Researcher: A threonine near the target's C-terminus hydrogen-bonds to the starting minibinder through both its backbone and its side chain. The target is a DUF6888 domain-containing protein from Nostoc.

Its sequence is: MQPLSIVCCLKKCDRNSHTIKYEVKLEPTPEQLRSFYRMSVRMSNLLRPINLVRMDERTKRIVMLVGDTIEIEIYPNGEVVTK

The starting binder is: SSEAEVRAVRRLIVSAFEKAGGLSDEIRRRASDIAEIIAAAFDEGDDEWRTEIEGRTFYVRKERNDDGEPVLVLRDANGRVLKSMLVADAARDQ

Modelled complex:
Amino acid sequence: MQPLSIVCCLKKCDRNSHTIKYEVKLEPTPEQLRSFYRMSVRMSNLLRPINLVRMDERTKRIVMLVGDTIEIEIYPNGEVVTK
Amino acid sequence: SSEAEVRAVRRLIVSAFEKAGGLSDEIRRRASDIAEIIAAAFDEGDDEWRTEIEGRTFYVRKERNDDGEPVLVLRDANGRVLKSMLVADAARDQ
Repeated sequence: MQPLSIVCCLKKCDRNSHTIKYEVKLEPTPEQLRSFYRMSVRMSNLLRPINLVRMDERTKRIVMLVGDTIEIEIYPNGEVVTK
Repeated sequence: SSEAEVRAVRRLIVSAFEKAGGLSDEIRRRASDIAEIIAAAFDEGDDEWRTEIEGRTFYVRKERNDDGEPVLVLRDANGRVLKSMLVADAARDQ
């Protein structure tokens, strides 16, 4: 009994033109981009090198490695956490 | 005053490391780096910052006491105050 899994999605997708946006799951959220810009400016003002920036595809967090010791994560909702 | 704020935040972060598992020279250097980031966030208008140490969540919050003096407060994930410090005390204690 799997009547609503794929077929229901197809029928709802016919009525909803936003389905294409669901396929771009690897892009940062707008909140993440704003936080990343703020953090990049902050590190620049502190004269701290940003040694790596990547998206963690499993968690959807942006990871910034700053200087020798600092890891920063930016969550999909834009929350910034130092580790 | 900015130096005093960084000093106060650093002491709070050192306390968080002590509660999370201990201190080393590397950890003290990390605490200084983290404190500069947090103080810069407060200069930009944030009043709270989340840091994660050894899998445990801590919050550093900039508040004011009844006399209007800046106070930094360290809380755990449950909101319990672990330590607080007047910024002015950090300026004078070194």

What surrounds that threonine?

Modeller: Target Thr82 lies in a strand that pairs with the binder's first strand. Nearby, the binder's second helix covers target Met43 and Ile70, a nonpolar patch bordered by arginines. All structures and binding outcomes here are computed, with none measured.

Researcher: Each round alters the baseline, the best design so far. What comes of changing binder glutamate 48 to arginine, in the first strand?

Modeller: The glutamate has no lasting contact with the target. With arginine, predicted binding is stronger, and this becomes the baseline. The arginine finds no steady partner either, so contacts don't explain the gain, though longer-range electrostatics might.

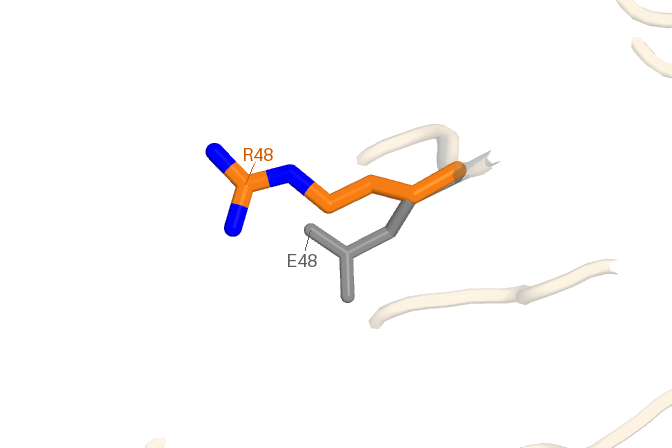
Glutamate 48 to arginine, with the old side chain gray and the new orange; target residues, blue in close-ups, are too distant to appear here. These views use one predicted model apiece and draw its polar contacts as dashes; the description keeps to bonds found in a majority of the models.

Researcher: What about arginine 30 to leucine, in the binder's second helix?

Modeller: The arginine rests against target Thr69 and hydrogen-bonds to the backbones of Thr69 and Lys83. Leucine is inferior by the score, so arginine stays. It still touches Thr69, but a hydrocarbon side chain cannot donate hydrogen bonds, which probably accounts for the loss.

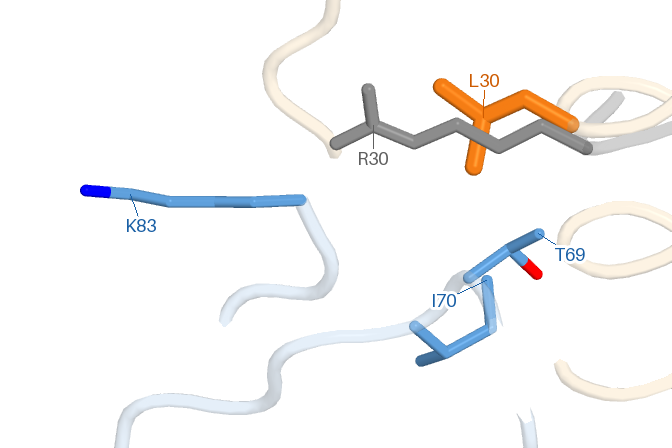
Arginine 30 to leucine, with target Thr69, Ile70 and Lys83.

Researcher: And arginine 50 to valine, in the binder's first strand?

Modeller: Arg50 forms a salt bridge with target Glu79, lies against Val81 and pairs backbones with Thr82. The valine version is expected to be a weaker binder and is dropped. It retains the Val81 and Thr82 contacts, so the likely cost is losing Glu79, however well valine generally suits strands.

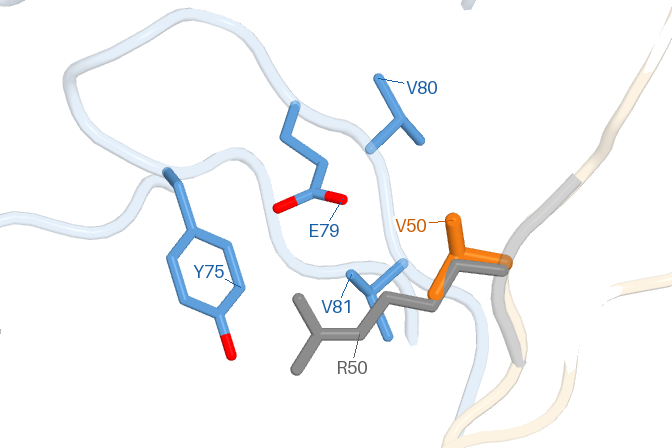
Arginine 50 to valine, beside target Tyr75, Glu79, Val80 and Val81.

Researcher: How does aspartate 33 to asparagine fare in the binder's second helix?

Modeller: The aspartate makes a salt bridge to the target's Arg48, hydrogen-bonds to Thr69 and touches Ile70. Predicted binding weakens, and the baseline stands. Asparagine touches target Arg48 and Ile70 and hydrogen-bonds to that arginine, but this seems too little to repay the lost charge pair and Thr69 bond.

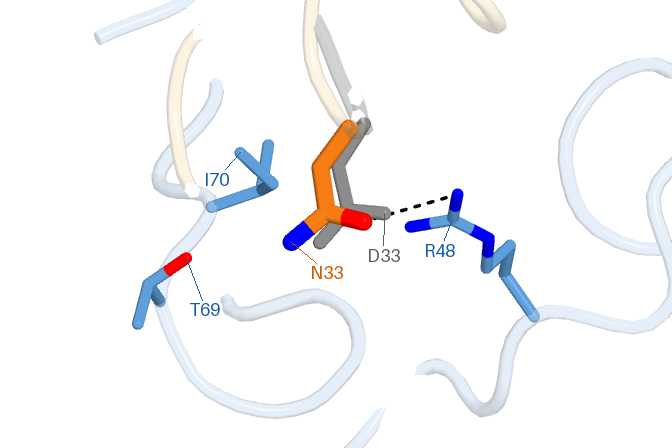
Aspartate 33 to asparagine, with target Arg48, Thr69 and Ile70.

Researcher: Suppose the change is binder arginine 50 to histidine.

Modeller: The arginine's partners are again target Glu79, Val81 and Thr82. The two designs are about level by the score, so arginine remains. Histidine preserves the Val81 and Thr82 contacts while touching and hydrogen-bonding to Glu79. That suggests a hydrogen bond with some packing can substitute for this salt bridge.

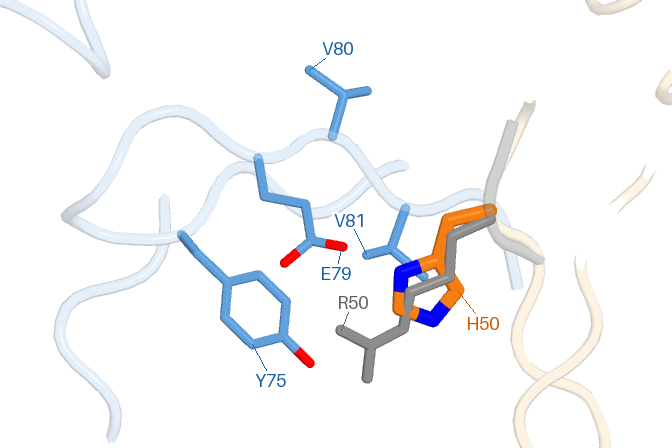
Arginine 50 to histidine, near target Tyr75, Glu79, Val80 and Val81.

Researcher: What happens with alanine 40 to phenylalanine, in the binder's second helix?

Modeller: The alanine's methyl group nestles against target Arg42 and Leu46. Predicted binding is far weaker with phenylalanine, which is discarded. The ring touches both and adds target Asn45, but it probably needs more room than this close approach of helices allows.

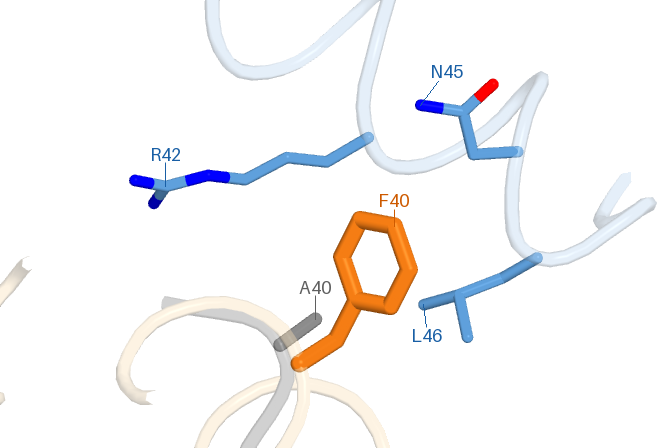
Alanine 40 to phenylalanine, with target Arg42, Asn45 and Leu46.

Researcher: A turn earlier in that helix, what about isoleucine 37 to tyrosine?

Modeller: The isoleucine sits on target Met43 and Ile70. Tyrosine is far inferior by the score and is not kept. It holds those contacts, reaches target Val66 and hydrogen-bonds to target Arg48. Among the losses elsewhere, however, are binder Asp33's salt bridge and a hydrogen bond from binder Thr51 to target Thr82. The larger ring appears to unsettle the surrounding interface.

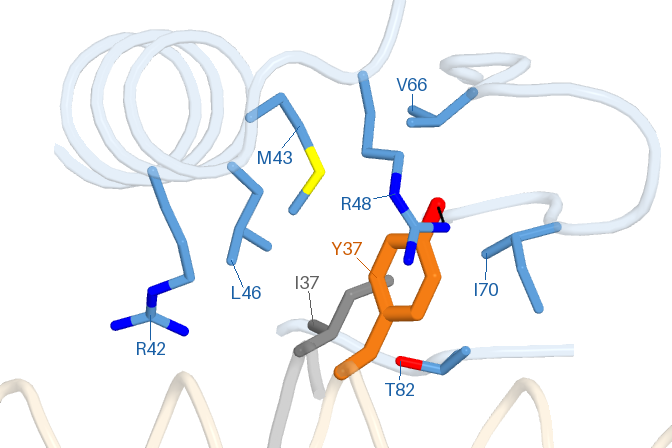
Isoleucine 37 to tyrosine, among target residues including Met43, Arg48, Val66 and Ile70.

Researcher: In the loop before the binder's first strand, how does aspartate 46 to glutamate do?

Modeller: The aspartate forms salt bridges with target Arg38 and Arg42. The glutamate design is expected to be a stronger binder and becomes the baseline, with binder Arg48 carried along. Its partners are unchanged, so perhaps the extra methylene lets the carboxylate meet them with less strain.

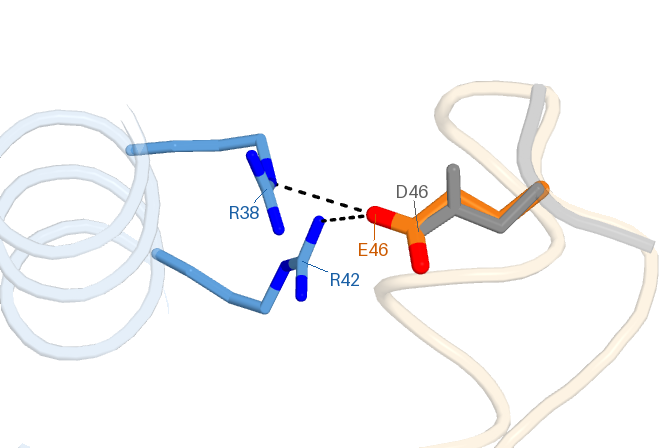
Aspartate 46 to glutamate, with target Arg38 and Arg42.

Researcher: What does binder alanine 40 to isoleucine do?

Modeller: Alanine still lies against target Arg42 and Leu46. Predicted binding is weaker, so alanine stays. Isoleucine touches the same residues, and extra packing appears elsewhere without rescuing it. As with phenylalanine, crowding is the plausible cause.

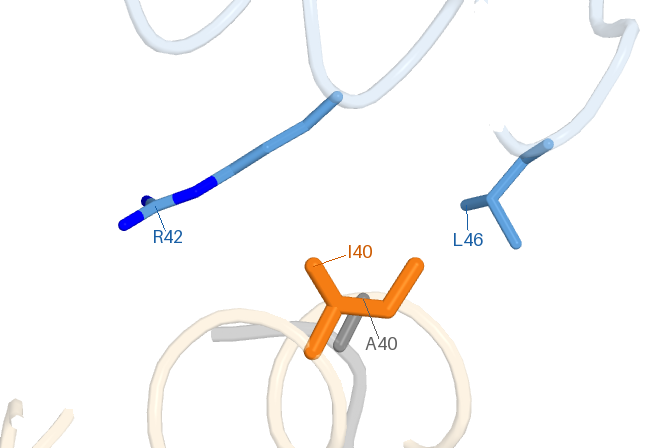
Alanine 40 to isoleucine, beside target Arg42 and Leu46.

Researcher: And binder arginine 50 to asparagine?

Modeller: In this baseline, the arginine hydrogen-bonds to target Tyr75 as well as engaging Glu79, Val81 and Thr82. By the score, asparagine is inferior, and it is set aside. Only the Val81 contact and the backbone bond to Thr82 survive. Although polar, asparagine is probably too short to reach Glu79 as histidine does.

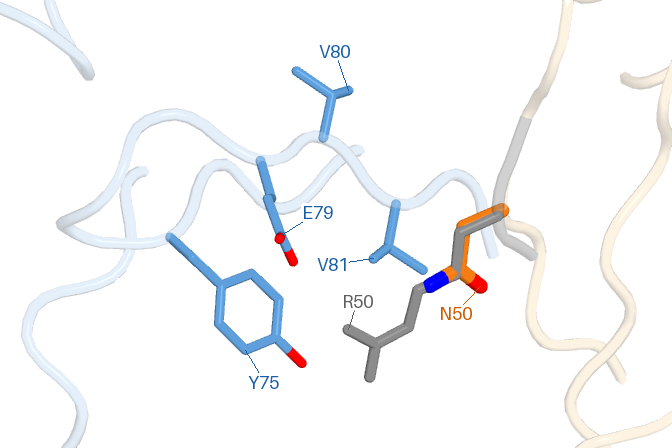
Arginine 50 to asparagine, with target Tyr75, Glu79, Val80 and Val81.

Researcher: Next along the binder strand comes threonine 51 to tyrosine. What follows?

Modeller: The threonine hydrogen-bonds to both the backbone and side chain of target Thr82. A much weaker binder is expected, so threonine is retained. Tyrosine merely leans on Thr82, and binder Trp49 loses its packing there. A hydroxyl close to the backbone seems to fit where one at the far end of a ring cannot.

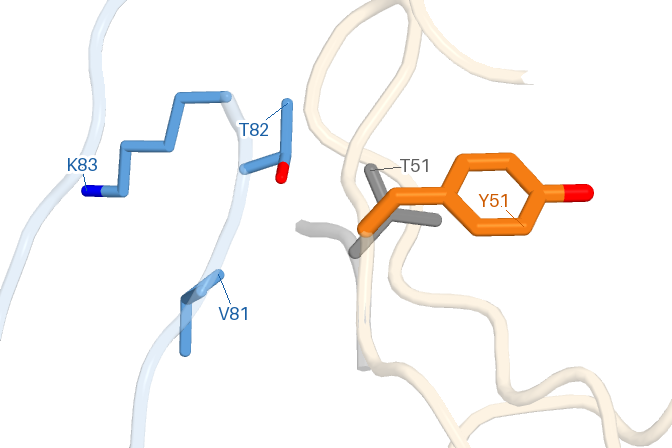
Threonine 51 to tyrosine, alongside target Val81, Thr82 and Lys83.

Researcher: What about glutamate 44 to tryptophan, in the binder's second helix?

Modeller: The glutamate pairs its charge with target Arg42. Predicted binding becomes much weaker, leaving the baseline as it is. Tryptophan lies against target Val41 and Arg42, but that packing apparently cannot replace the salt bridge, and its bulk may add to the cost.

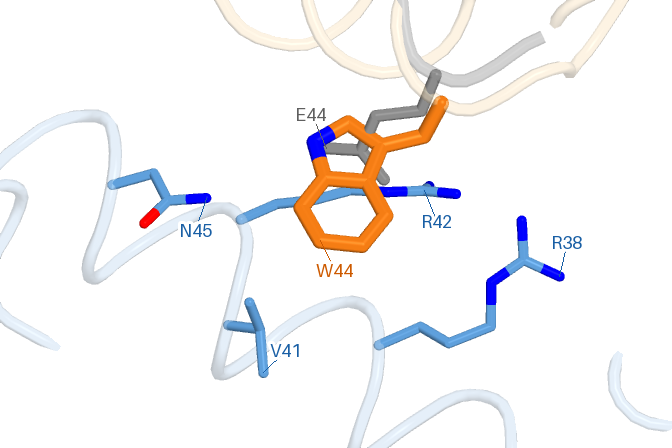
Glutamate 44 to tryptophan, with target Arg38, Val41, Arg42 and Asn45.

Researcher: In the same helix, how does the round with isoleucine 34 to alanine go?

Modeller: The isoleucine only grazes target Ile70, Thr82 and Lys83. Alanine is far inferior by the score and is rejected. It has no stable target contact, and binder Arg30 loses its packing against target Thr69 and its bond to the Lys83 backbone. Ile34 may therefore matter by filling space and supporting its neighbours.

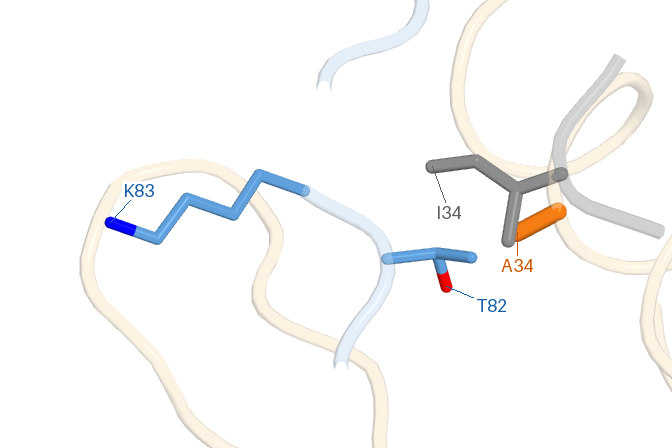
Isoleucine 34 to alanine, near target Thr82 and Lys83.

Researcher: What of binder aspartate 33 to phenylalanine?

Modeller: The aspartate has its salt bridge to target Arg48, its bond to Thr69 and its contact with Ile70. Predicted binding is essentially unchanged, and aspartate stays. The ring gives up the polar links and settles against target Arg48, Val66 and Ile70. Its broad nonpolar surface may compensate in a way that asparagine cannot.

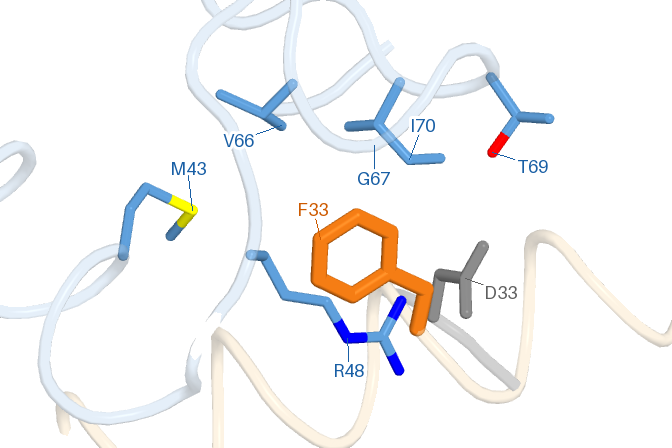
Aspartate 33 to phenylalanine, among target residues including Arg48, Val66, Thr69 and Ile70.

Researcher: How about binder arginine 50 to alanine?

Modeller: Arginine engages target Tyr75, Glu79, Val81 and Thr82. The alanine version is expected to be a weaker binder and goes no further. Only the backbone bond to Thr82 remains. Like valine and asparagine, it loses Glu79, which again looks like the important side-chain partner.

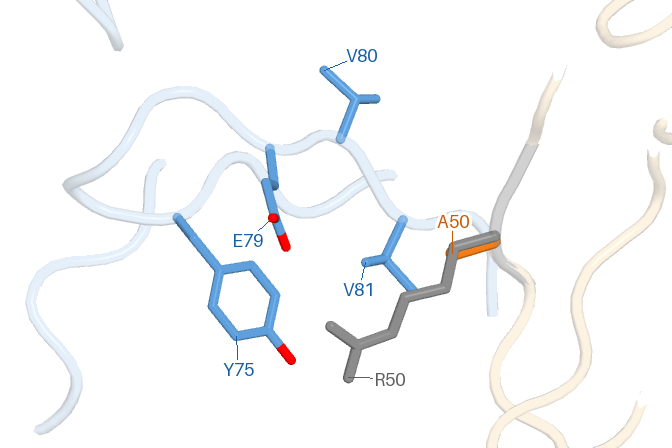
Arginine 50 to alanine, beside target Tyr75, Glu79, Val80 and Val81.

Researcher: What happens on changing the binder's own arginine 48 to alanine?

Modeller: In the current baseline, that arginine forms a salt bridge with target Glu79. Alanine comes out inferior by the score, so arginine is kept. Alanine has no steady partner, and binder Glu52 stops packing against target Lys83. Removing a positive charge near Glu79 is a likely cause.

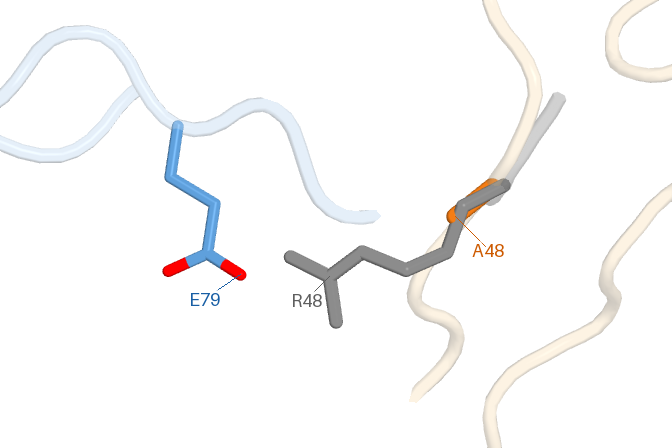
Binder arginine 48 to alanine, with target Glu79.

Researcher: And binder arginine 48 to lysine?

Modeller: The starting contact is the same bridge to target Glu79. Predicted binding holds about steady, and the baseline keeps arginine. Lysine makes no persistent contact, so the bridge itself seems dispensable. Taken with glutamate and alanine, this suggests that positive charge in the vicinity is what helps.

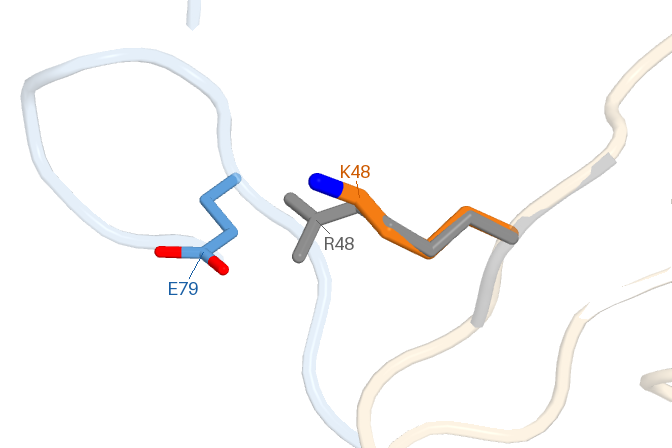
Binder arginine 48 to lysine, with target Glu79.

Researcher: Farther along that binder strand, what does glutamate 52 to tyrosine give?

Modeller: The glutamate touches target Lys83 and forms a salt bridge with it, pairs backbones with Thr82, and sits near the like charge of Glu73. Predicted binding is far weaker, so tyrosine is dropped. It keeps the backbone bond and rests on target Val81 and Lys83. The ring's bulk or the missing negative charge could be responsible.

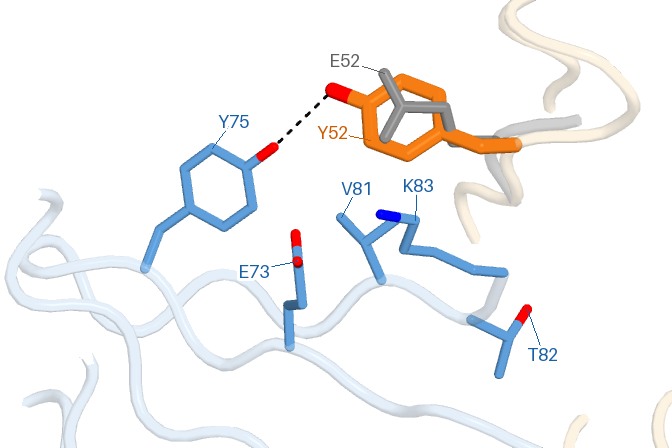
Glutamate 52 to tyrosine, with target Glu73, Tyr75, Val81, Thr82 and Lys83.

Researcher: And binder glutamate 52 to aspartate?

Modeller: Glutamate again engages target Lys83 and Thr82, with Glu73 close by. Aspartate is superior by the score and enters the baseline. It keeps the backbone bond and touches target Val81, losing both the Lys83 contacts and the close approach to Glu73. Reduced repulsion may help, but tyrosine also escapes Glu73, so being small or remaining acidic probably matters too.

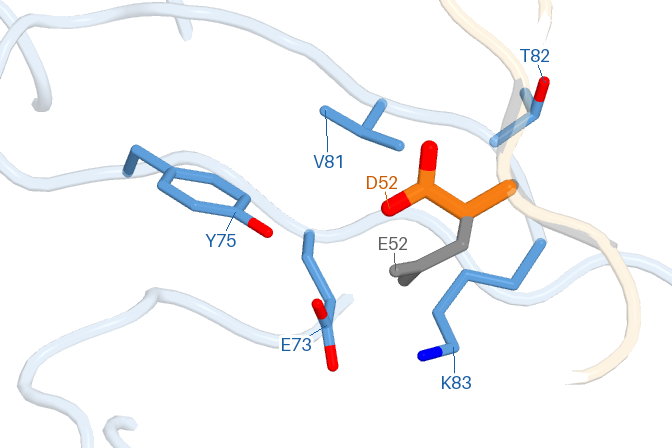
Glutamate 52 to aspartate, with target Glu73, Tyr75, Val81, Thr82 and Lys83.

Researcher: Which design is best overall?

Modeller: The one combining glutamate 48 to arginine, aspartate 46 to glutamate and glutamate 52 to aspartate. It is expected to be a far stronger binder than the starting design, and its interface is predicted with confidence.

Its sequence is: SSEAEVRAVRRLIVSAFEKAGGLSDEIRRRASDIAEIIAAAFDEGEDRWRTDIEGRTFYVRKERNDDGEPVLVLRDANGRVLKSMLVADAARDQ

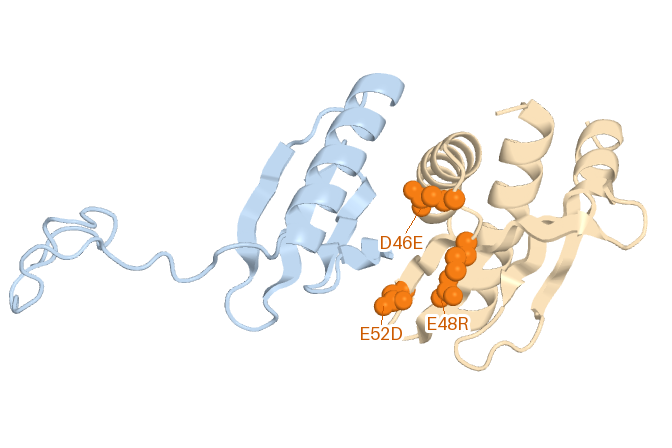
The whole final complex, with the target pale blue, the binder pale orange and the changed side chains of binder Glu46, Arg48 and Asp52 as orange spheres.

Researcher: So what does this target want from a binder?

Modeller: The predictions favor a strand paired with target Thr82 through the backbones of binder positions 50 and 52, with Thr51 adding side-chain hydrogen bonds. Position 50 does best with a side chain that reaches target Glu79, such as arginine or histidine, position 48 with a positive charge, and position 52 with a short acid. Binder Trp49 covers target Met39, Val80 and Thr82, though no round tests it.

On the binder helix, they favor isoleucines at 34 and 37 by the nonpolar patch, a small alanine at 40, and arginine at 30 to bond with the target backbone. Glutamates at binder positions 44 and 46 suit the basic edge formed by target Arg38 and Arg42. Binder position 33 accepts either aspartate's charge pairing or phenylalanine's packing, while asparagine falls short.

The predictions argue most strongly against trimming binder Ile34 to alanine or placing large aromatics at 37, 40, 44, 51 or 52. Several of those rings touch more of the target than the residues they replace, yet all give much weaker predicted binding.